Designing a minibinder for a Pseudoalteromonas GGDEF domain

The site on this GGDEF domain-containing protein from Pseudoalteromonas mixes aromatic rings with acidic and basic side chains, on a helix and nearby loops. A binder must cover nonpolar surface without leaving charges cut off from water and unpaired.

Target: MIKAQHDLLNQKVFIDDLTQIYNRRYFDTHFIKIEQSALRENADCALLLIDIDYFKQYNDIYGHVQGDTVLNLVAQTITKSLQRPTDFVSRFGGEEFVVVLPHTSSKGASYVADKIKNNVIKLGILHKHSEHEFVTISIGGAILQTRENSKNTLQLADEKMYKSKFQGRNQVSF

Starting binder, 63 residues: MSEELRRIFAFLRRFFRENPGGGEAQARKAVMAEFPDADFDDPKLFRPVLDYIQELIEERDRQ

In silico complex, binder last:
């Protein structure tokens, strides 16, 4: 009984109702711990920031019900693309997701990011506003900064995600 | 704001005036062609440029 009430409370606090993945609060509280642990252990950790390309335009064209379906499909596709129990995805914003890859090198993170990107376009969801003709995502990746304090890992991933968008969307930048 | 960004923003305003149906992809290609010496791999450039393209499109679509 107490465990069931505790599990329900955790779901309300840390789970995004629409996509049933972790929400931003889960990321904000858990990534700090993962980052600090990785710094102590001198271990690799990677962060991916993901945005659905032209999502506002998708909703304007197809309606918010279809947009919510796309959010859910993308969230589930990201989840299914993760390899290890310690990897996780959170809905970071309205159309943004963040993926945390503990103990993952830049090469490993790039492989996971490419897999996610390819699996999303393979959903085959038409998007007549997109130059890619389908729903796609743009990804920015960053490796944990062990001695740098001018930018944090999330800020670097965000800059790389913007680069992906500027260079044509439907791509990954590290 | 740098002089380079000021020139790029002025170009973008002109681009959308001359191409009222233009989209983000067309604007990105046009600005890169117009400013071949600009370092569009620099986040101090690509970030505000992309933001301004999106802002101009939103302003147009709101009218």
């Amino acid at each position: 009984m107490i465990k069931a009430q505790h599990d329900l409370l955790n779901q309300k606090v840390f789970i995004d109702d629409l996509t049933q993945i972790y929400n931003r609060r889960y990321f904000d509280t858990h990534f700090i711990k993962i980052e600090q642990s990785a710094l102590r252990e001198n271990a690799d950790c990677a962060l991916l920031l993901i945005d659905i390309d032209y999502f506002k335009q998708y909703n304007d064209i197809y309606g918010h019900v279809q947009g919510d379906t796309v959010l859910n499909l993308v969230a589930q596709t990201i989840t299914k693309s993760l390899q290890r129990p310690t990897d996780f995805v959170s809905r970071f914003g309205g159309e943004e997701f963040v993926v945390v890859l503990p103990h993952t090198s830049s090469k490993g993170a790039s492989y996971v990011a490419d897999k996610i990107k390819n699996n999303v376009i393979k959903l085959g969801i038409l998007h007549k506003h997109s130059e890619h003709e389908f729903v796609t995502i743009s990804i920015g990746g960053a490796i944990l900064q062990t001695r740098e304090n001018s930018k944090n890992t999330l800020q670097l991933a965000d800059e790389k995600m913007y680069k992906s968008k500027f260079q044509g969307r439907n791509q990954v930048s590290f | 704001m740098s002089e380079e960004l000021r020139r790029i923003f002025a170009f973008l305003r002109r681009f959308f005036r001359e191409n009222p149906g233009g989209g983000e992809a067309q604007a990105r290609k046009a600005v890169m062609a117009e400013f071949p010496d600009a370092d569009f791999d620099d986040p101090k450039l690509f970030r505000p440029v992309l933001d301004y393209i999106q802002e101009l499109i939103e302003e147009r679509d709101r009218q």

Every structure here, and every gain, loss or tie in binding, is a computed estimate rather than a measurement. Each variant carries one binder mutation and is compared with the working design, the best so far.

1. Q: Binder E24, in helix 2, lies against target Y54 and forms a salt bridge with R169. Is the binder improved by E24D? A: It appears not; predicted binding worsens. No reliable bound structure emerges. Aspartate keeps the charge but is one carbon shorter, so it may reach these partners less well.

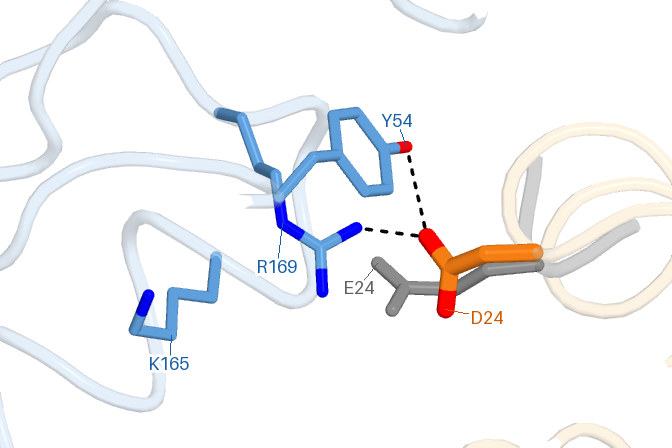
E24D with target Y54, K165 and R169; close-ups show the old side chain in gray, the new in orange and target residues in blue. Only one of the repeated predictions is pictured each time, with dashes for its possible hydrogen bonds; the description keeps to bonds found in a majority of the models.

2. Q: Binder V31, in helix 2, only grazes target F166. Would V31E leave binding unaffected? A: No, predicted binding drops sharply. The variant's placement is uncertain, but a carboxylate probably suffers beside a nonpolar ring.

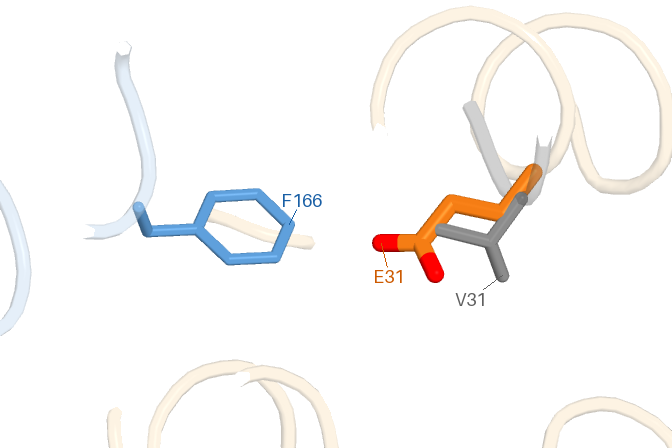
V31E with target F166.

3. Q: Binder L50, in helix 3, rests on target K165 and F166. Following L50H, how does the binder compare with the working design? A: It is predicted to bind far worse, with no dependable bound arrangement. A flat, polar imidazole likely suits the ring and the lysine's carbon chain less well than leucine does.

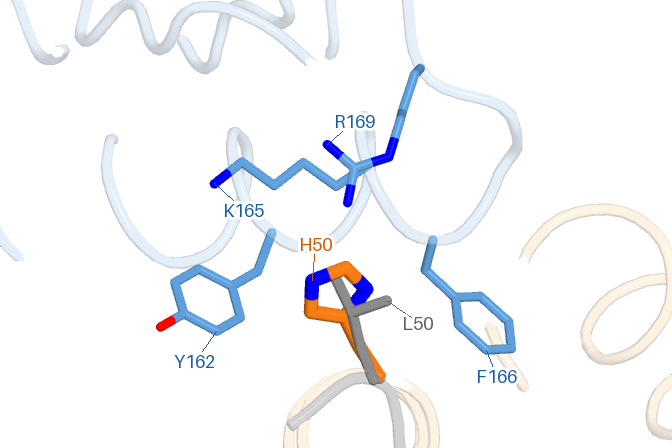
L50H with target Y162, K165, F166 and R169.

4. Q: Binder F46, in helix 3, packs against target E159, Y162, K163 and F166. Might F46K be expected to bind more poorly? A: Yes, much poorer binding is expected, and the complex cannot be modelled with confidence. Lysine presumably gives up broad ring packing while bringing positive charge near K163.

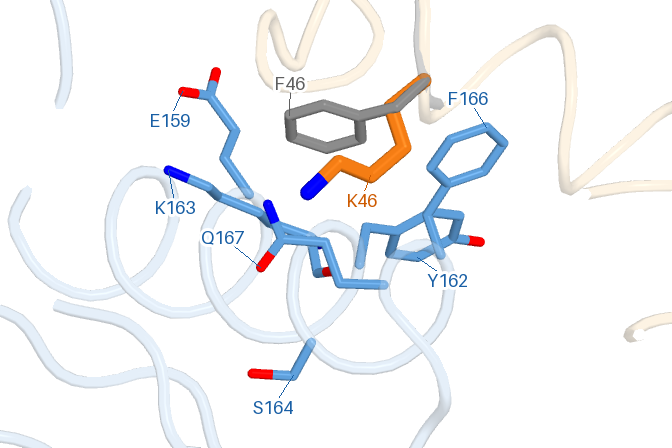
F46K, overlaid on the earlier design's pose, with target E159, Y162, K163 and F166.

5. Q: Is the binder improved by L50Q, which replaces the leucine lying on target K165 and F166? A: It appears not; predicted binding worsens greatly. No trustworthy contacts are available, but a polar amide may be costly to bury here.

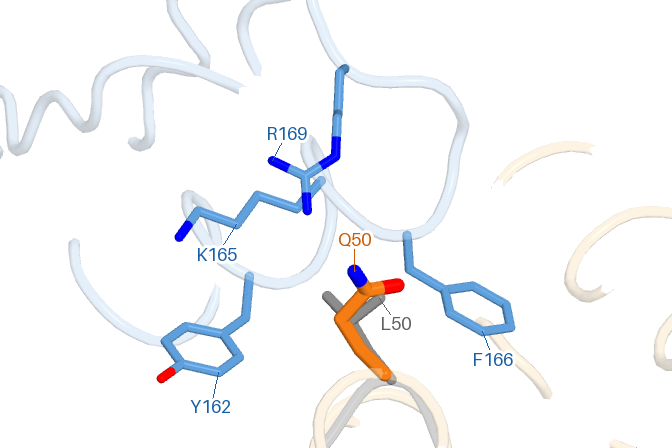
L50Q with target Y162, K165, F166 and R169.

6. Q: Binder M32, in helix 2, touches target F166. Is it true that M32F would leave binding unaffected? A: Yes, predicted binding is essentially unchanged, and M32 stays. Phenylalanine also packs on F166, suggesting that either nonpolar side chain serves.

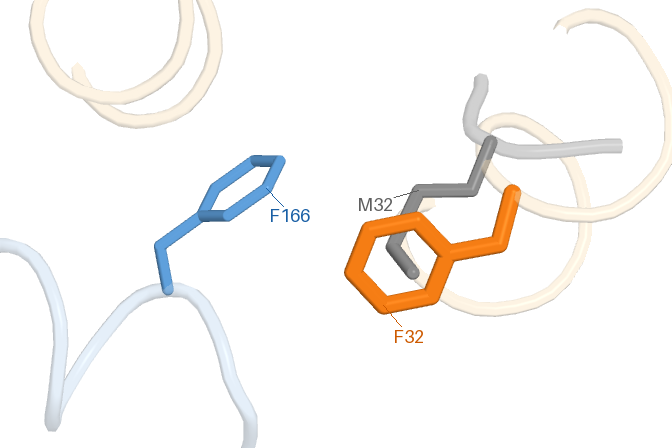
M32F with target F166.

7. Q: Binder R28, in helix 2, forms a salt bridge with target E131, hydrogen-bonds to the F166 backbone and packs on F166 and G168, close to the like-charged R169. How does R28N compare with the working design? A: It is predicted to bind far worse, and its position on the target is unresolved. Short, neutral asparagine probably cannot span the same partners.

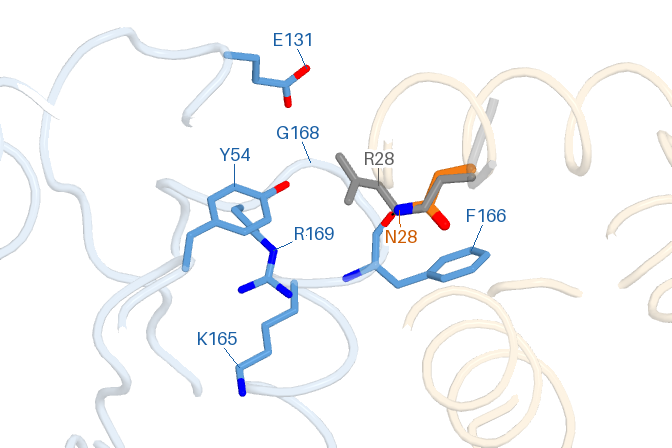
R28N with target E131, F166, G168 and R169.

8. Q: Binder G23, in the loop before helix 2, has no lasting target contact. Might G23T be expected to bind more poorly? A: No; it is predicted to bind better and joins the working design. Threonine makes no lasting contact either, so contacts do not explain the gain. It may restrain the loop.

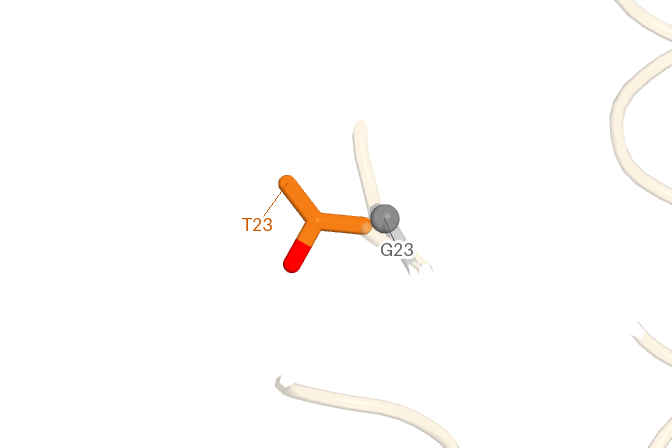
G23T, with no target residue near enough to draw.

9. Q: Binder F46 now rests on target Y162, K163 and F166. Is the binder improved by F46Y? A: It appears so; predicted binding rises, and Y46 is carried forward. Tyrosine keeps those contacts, packs on E159 and hydrogen-bonds to its backbone. The hydroxyl likely adds a polar anchor without sacrificing the ring.

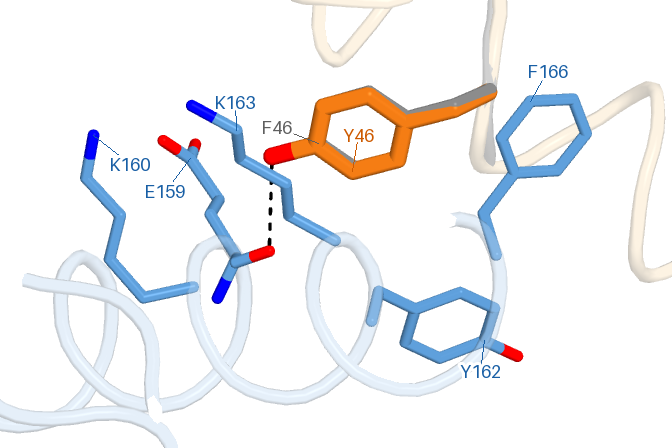
F46Y with target E159, Y162, K163 and F166.

10. Q: Binder V49, in helix 3, contacts target F166. Would V49T leave binding unaffected? A: Yes, the prediction is about the same, and V49 remains. Threonine still meets F166, probably because its branched shape resembles valine's.

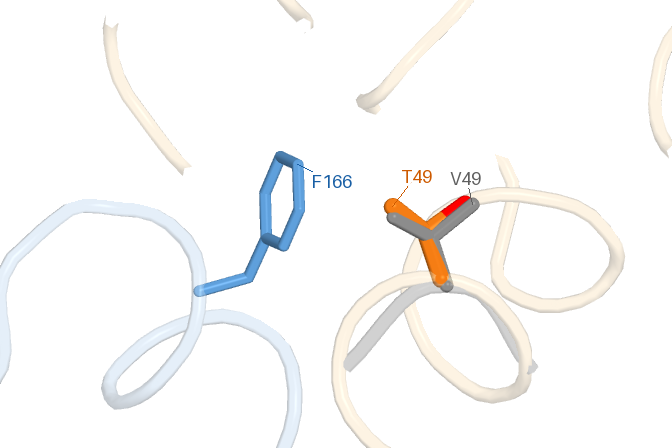
V49T with target F166.

11. Q: Binder R28 now hydrogen-bonds to target Y54, while still pairing with E131 and lying on F166 and G168. Following R28H, how does the binder compare? A: Its predicted binding is much weaker, with no convincing bound model. Histidine is shorter and mostly uncharged, so it likely cannot sustain this network.

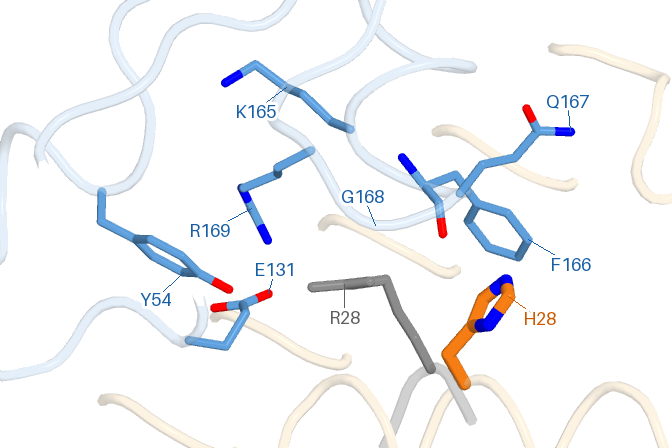
R28H with target Y54, E131, F166, G168 and R169.

12. Q: Binder E55, in helix 3, makes no persistent target contact. Might E55K be expected to bind more poorly? A: No; predicted binding is similar, and E55 stays. Lysine also finds no steady partner, which may explain the tolerance. Elsewhere, binder R28 loses its hydrogen bond to target Y54 without evident cost.

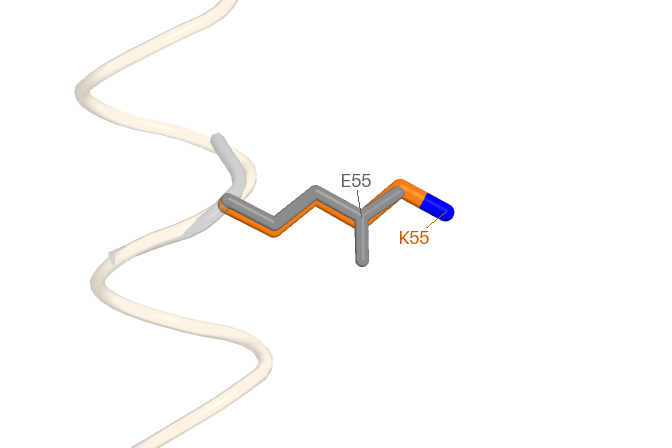
E55K, with no target residue within drawing range.

13. Q: Binder P43, at the start of helix 3, touches target E159. Is the binder improved by P43V? A: It appears so; predicted binding strengthens, and V43 enters the working design alongside T23 and Y46. Valine still touches E159, while binder V31 now packs on target F166 and binder D41 on target K163. Replacing rigid proline may let the binder settle more closely.

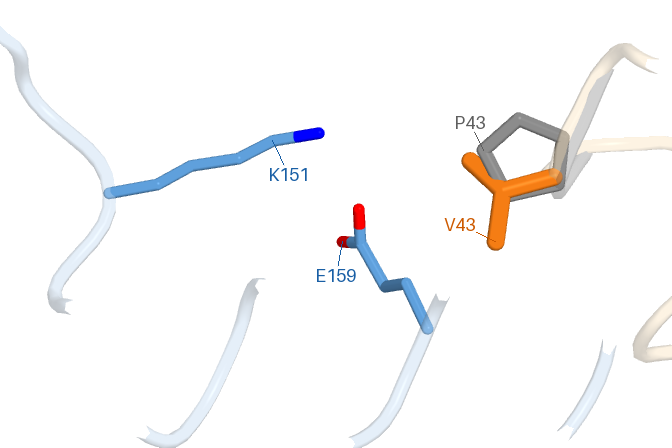
P43V with target K151 and E159.

14. Q: Binder E58, in helix 3, just brushes target K56. Is it true that E58K would leave binding unaffected? A: Yes, computed binding is about level, so E58 is retained. Lysine has no regular target contact, suggesting that the original touch contributes little.

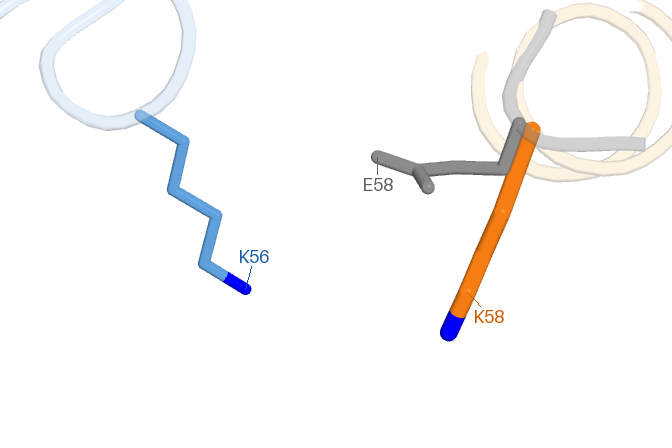
E58K with target K56.

15. Q: Binder R28 still reaches target Y54, E131, F166 and G168. With V43, Y46 and T23 in place, how does R28N compare with the working design? A: It is again predicted to bind far worse. Asparagine packs on F166 and hydrogen-bonds to its backbone, but misses the other partners. Binder A25, V31 and D41 also lose their packing on target E131, F166 and K163, respectively. One backbone bond apparently cannot replace arginine's reach and charge.

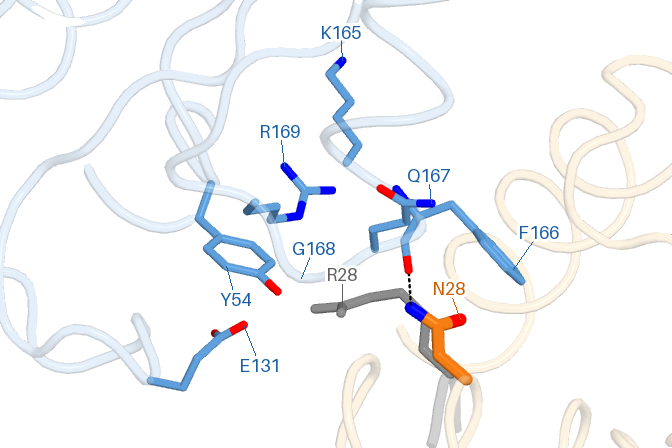
R28N with target Y54, E131, F166, G168 and R169.

16. Q: Binder L50 now packs against target Y162 and K165. Might L50Q be expected to bind more poorly in this setting? A: Yes, far poorer binding is expected. Glutamine touches both residues plus F166. Binder R28 gains a hydrogen bond to the F166 backbone, binder Q54 gains one to target R169, and binder E58 meets target K56. However, binder E24 and R28 lose their hydrogen bonds to target Y54, and binder A25 leaves target E131. The new contacts seemingly cannot offset a buried amide and a shifted helix 2.

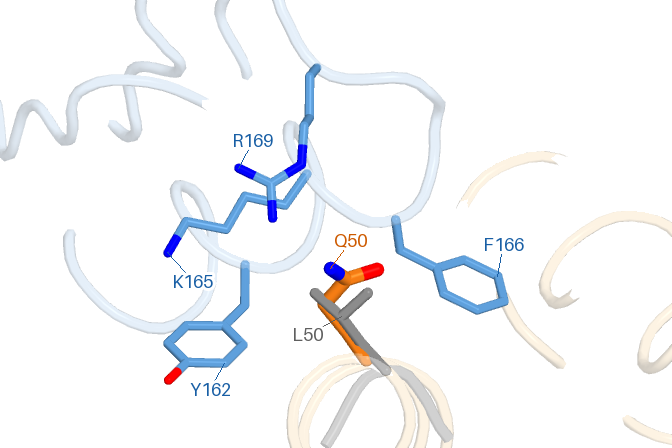
L50Q with target Y162, K165, F166 and R169.

17. Q: Is the binder improved by R28K, replacing the arginine that links target Y54, E131, F166 and G168? A: It appears not; predicted binding worsens, though less than with asparagine or histidine. Lysine packs on F166 and hydrogen-bonds to the K165 and F166 backbones, still near R169, but loses Y54, E131 and G168. Binder A25, V31 and D41 lose their packing too. Positive charge alone seems insufficient; arginine's broad guanidinium group can engage more partners at once.

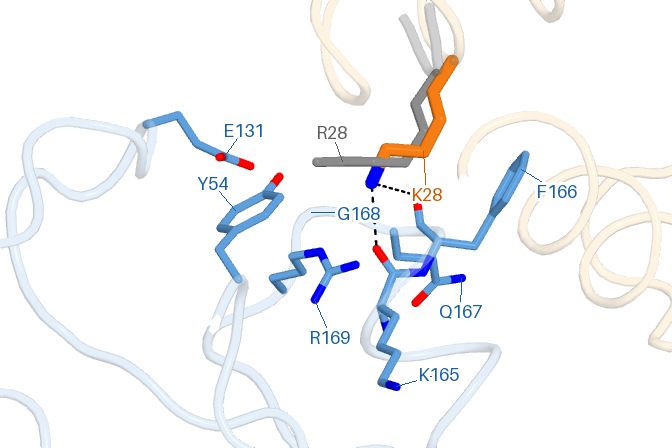
R28K with target Y54, E131, K165, F166 and R169.

18. Q: Would L50T, replacing the binder leucine on target Y162 and K165, leave binding unaffected? A: No, predicted binding falls steeply. Threonine touches the same pair, while binder R28 gains a hydrogen bond to the F166 backbone and binder E58 packs on target K56. Yet R28 loses both target Y54 and E131, and binder A25 also leaves E131. A smaller, more polar side chain probably fills this space poorly and disturbs the fit at helix 2.

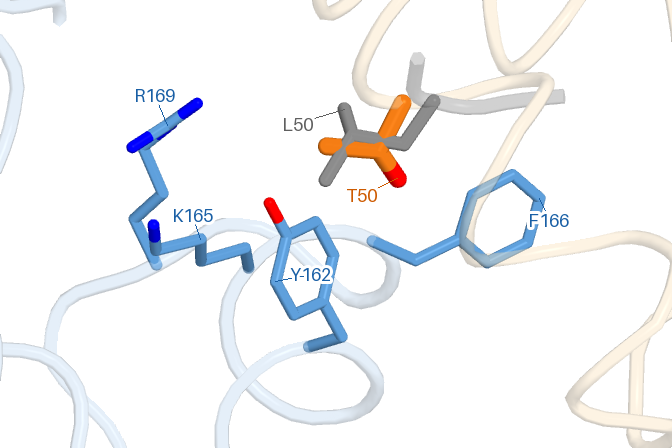
L50T with target Y162, K165, F166 and R169.

The best design overall carries G23T, P43V and F46Y. It is predicted to bind far better than the starting binder, with a confidently modelled interface.

Final binder: MSEELRRIFAFLRRFFRENPGGTEAQARKAVMAEFPDADFDDVKLYRPVLDYIQELIEERDRQ

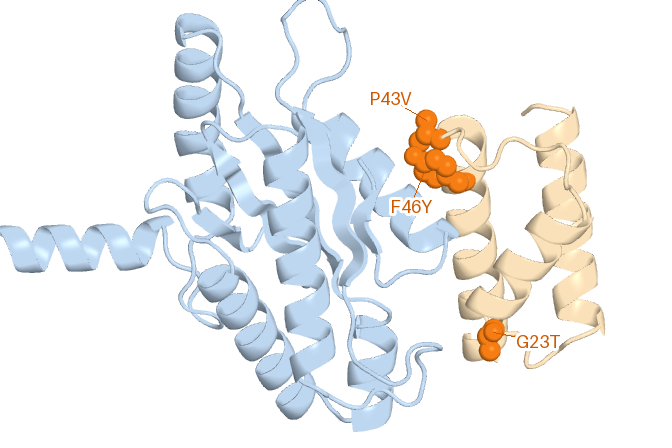
The final complex, with the target in pale blue, the binder in pale orange and side chains that differ from the start as orange spheres.

The predictions favor a largely nonpolar cover for target F166 and Y162, made from binder V31, M32, F40, Y46, V49 and L50. Position 46 does best with tyrosine, which combines ring packing with a hydrogen bond to the target E159 backbone. Position 50 prefers leucine to every polar replacement tried. Phenylalanine at 32 and threonine at 49 are tolerated.

Around this core, the predictions favor long, charged side chains: binder R28 for target E131 and Y54, and binder E24 for target R169 and Y54. The model also pairs binder D41 with target K163, R47 with target D158 and D51 with target Y162, though no variant tests these positions. Valine at 43 and threonine at 23 help, perhaps through the binder's shape, while charge reversal at 55 or 58 makes little difference.

The changes to avoid, by these predictions, are shortening E24, replacing R28 even with lysine, putting glutamate at 31 or lysine at 46, and making position 50 polar.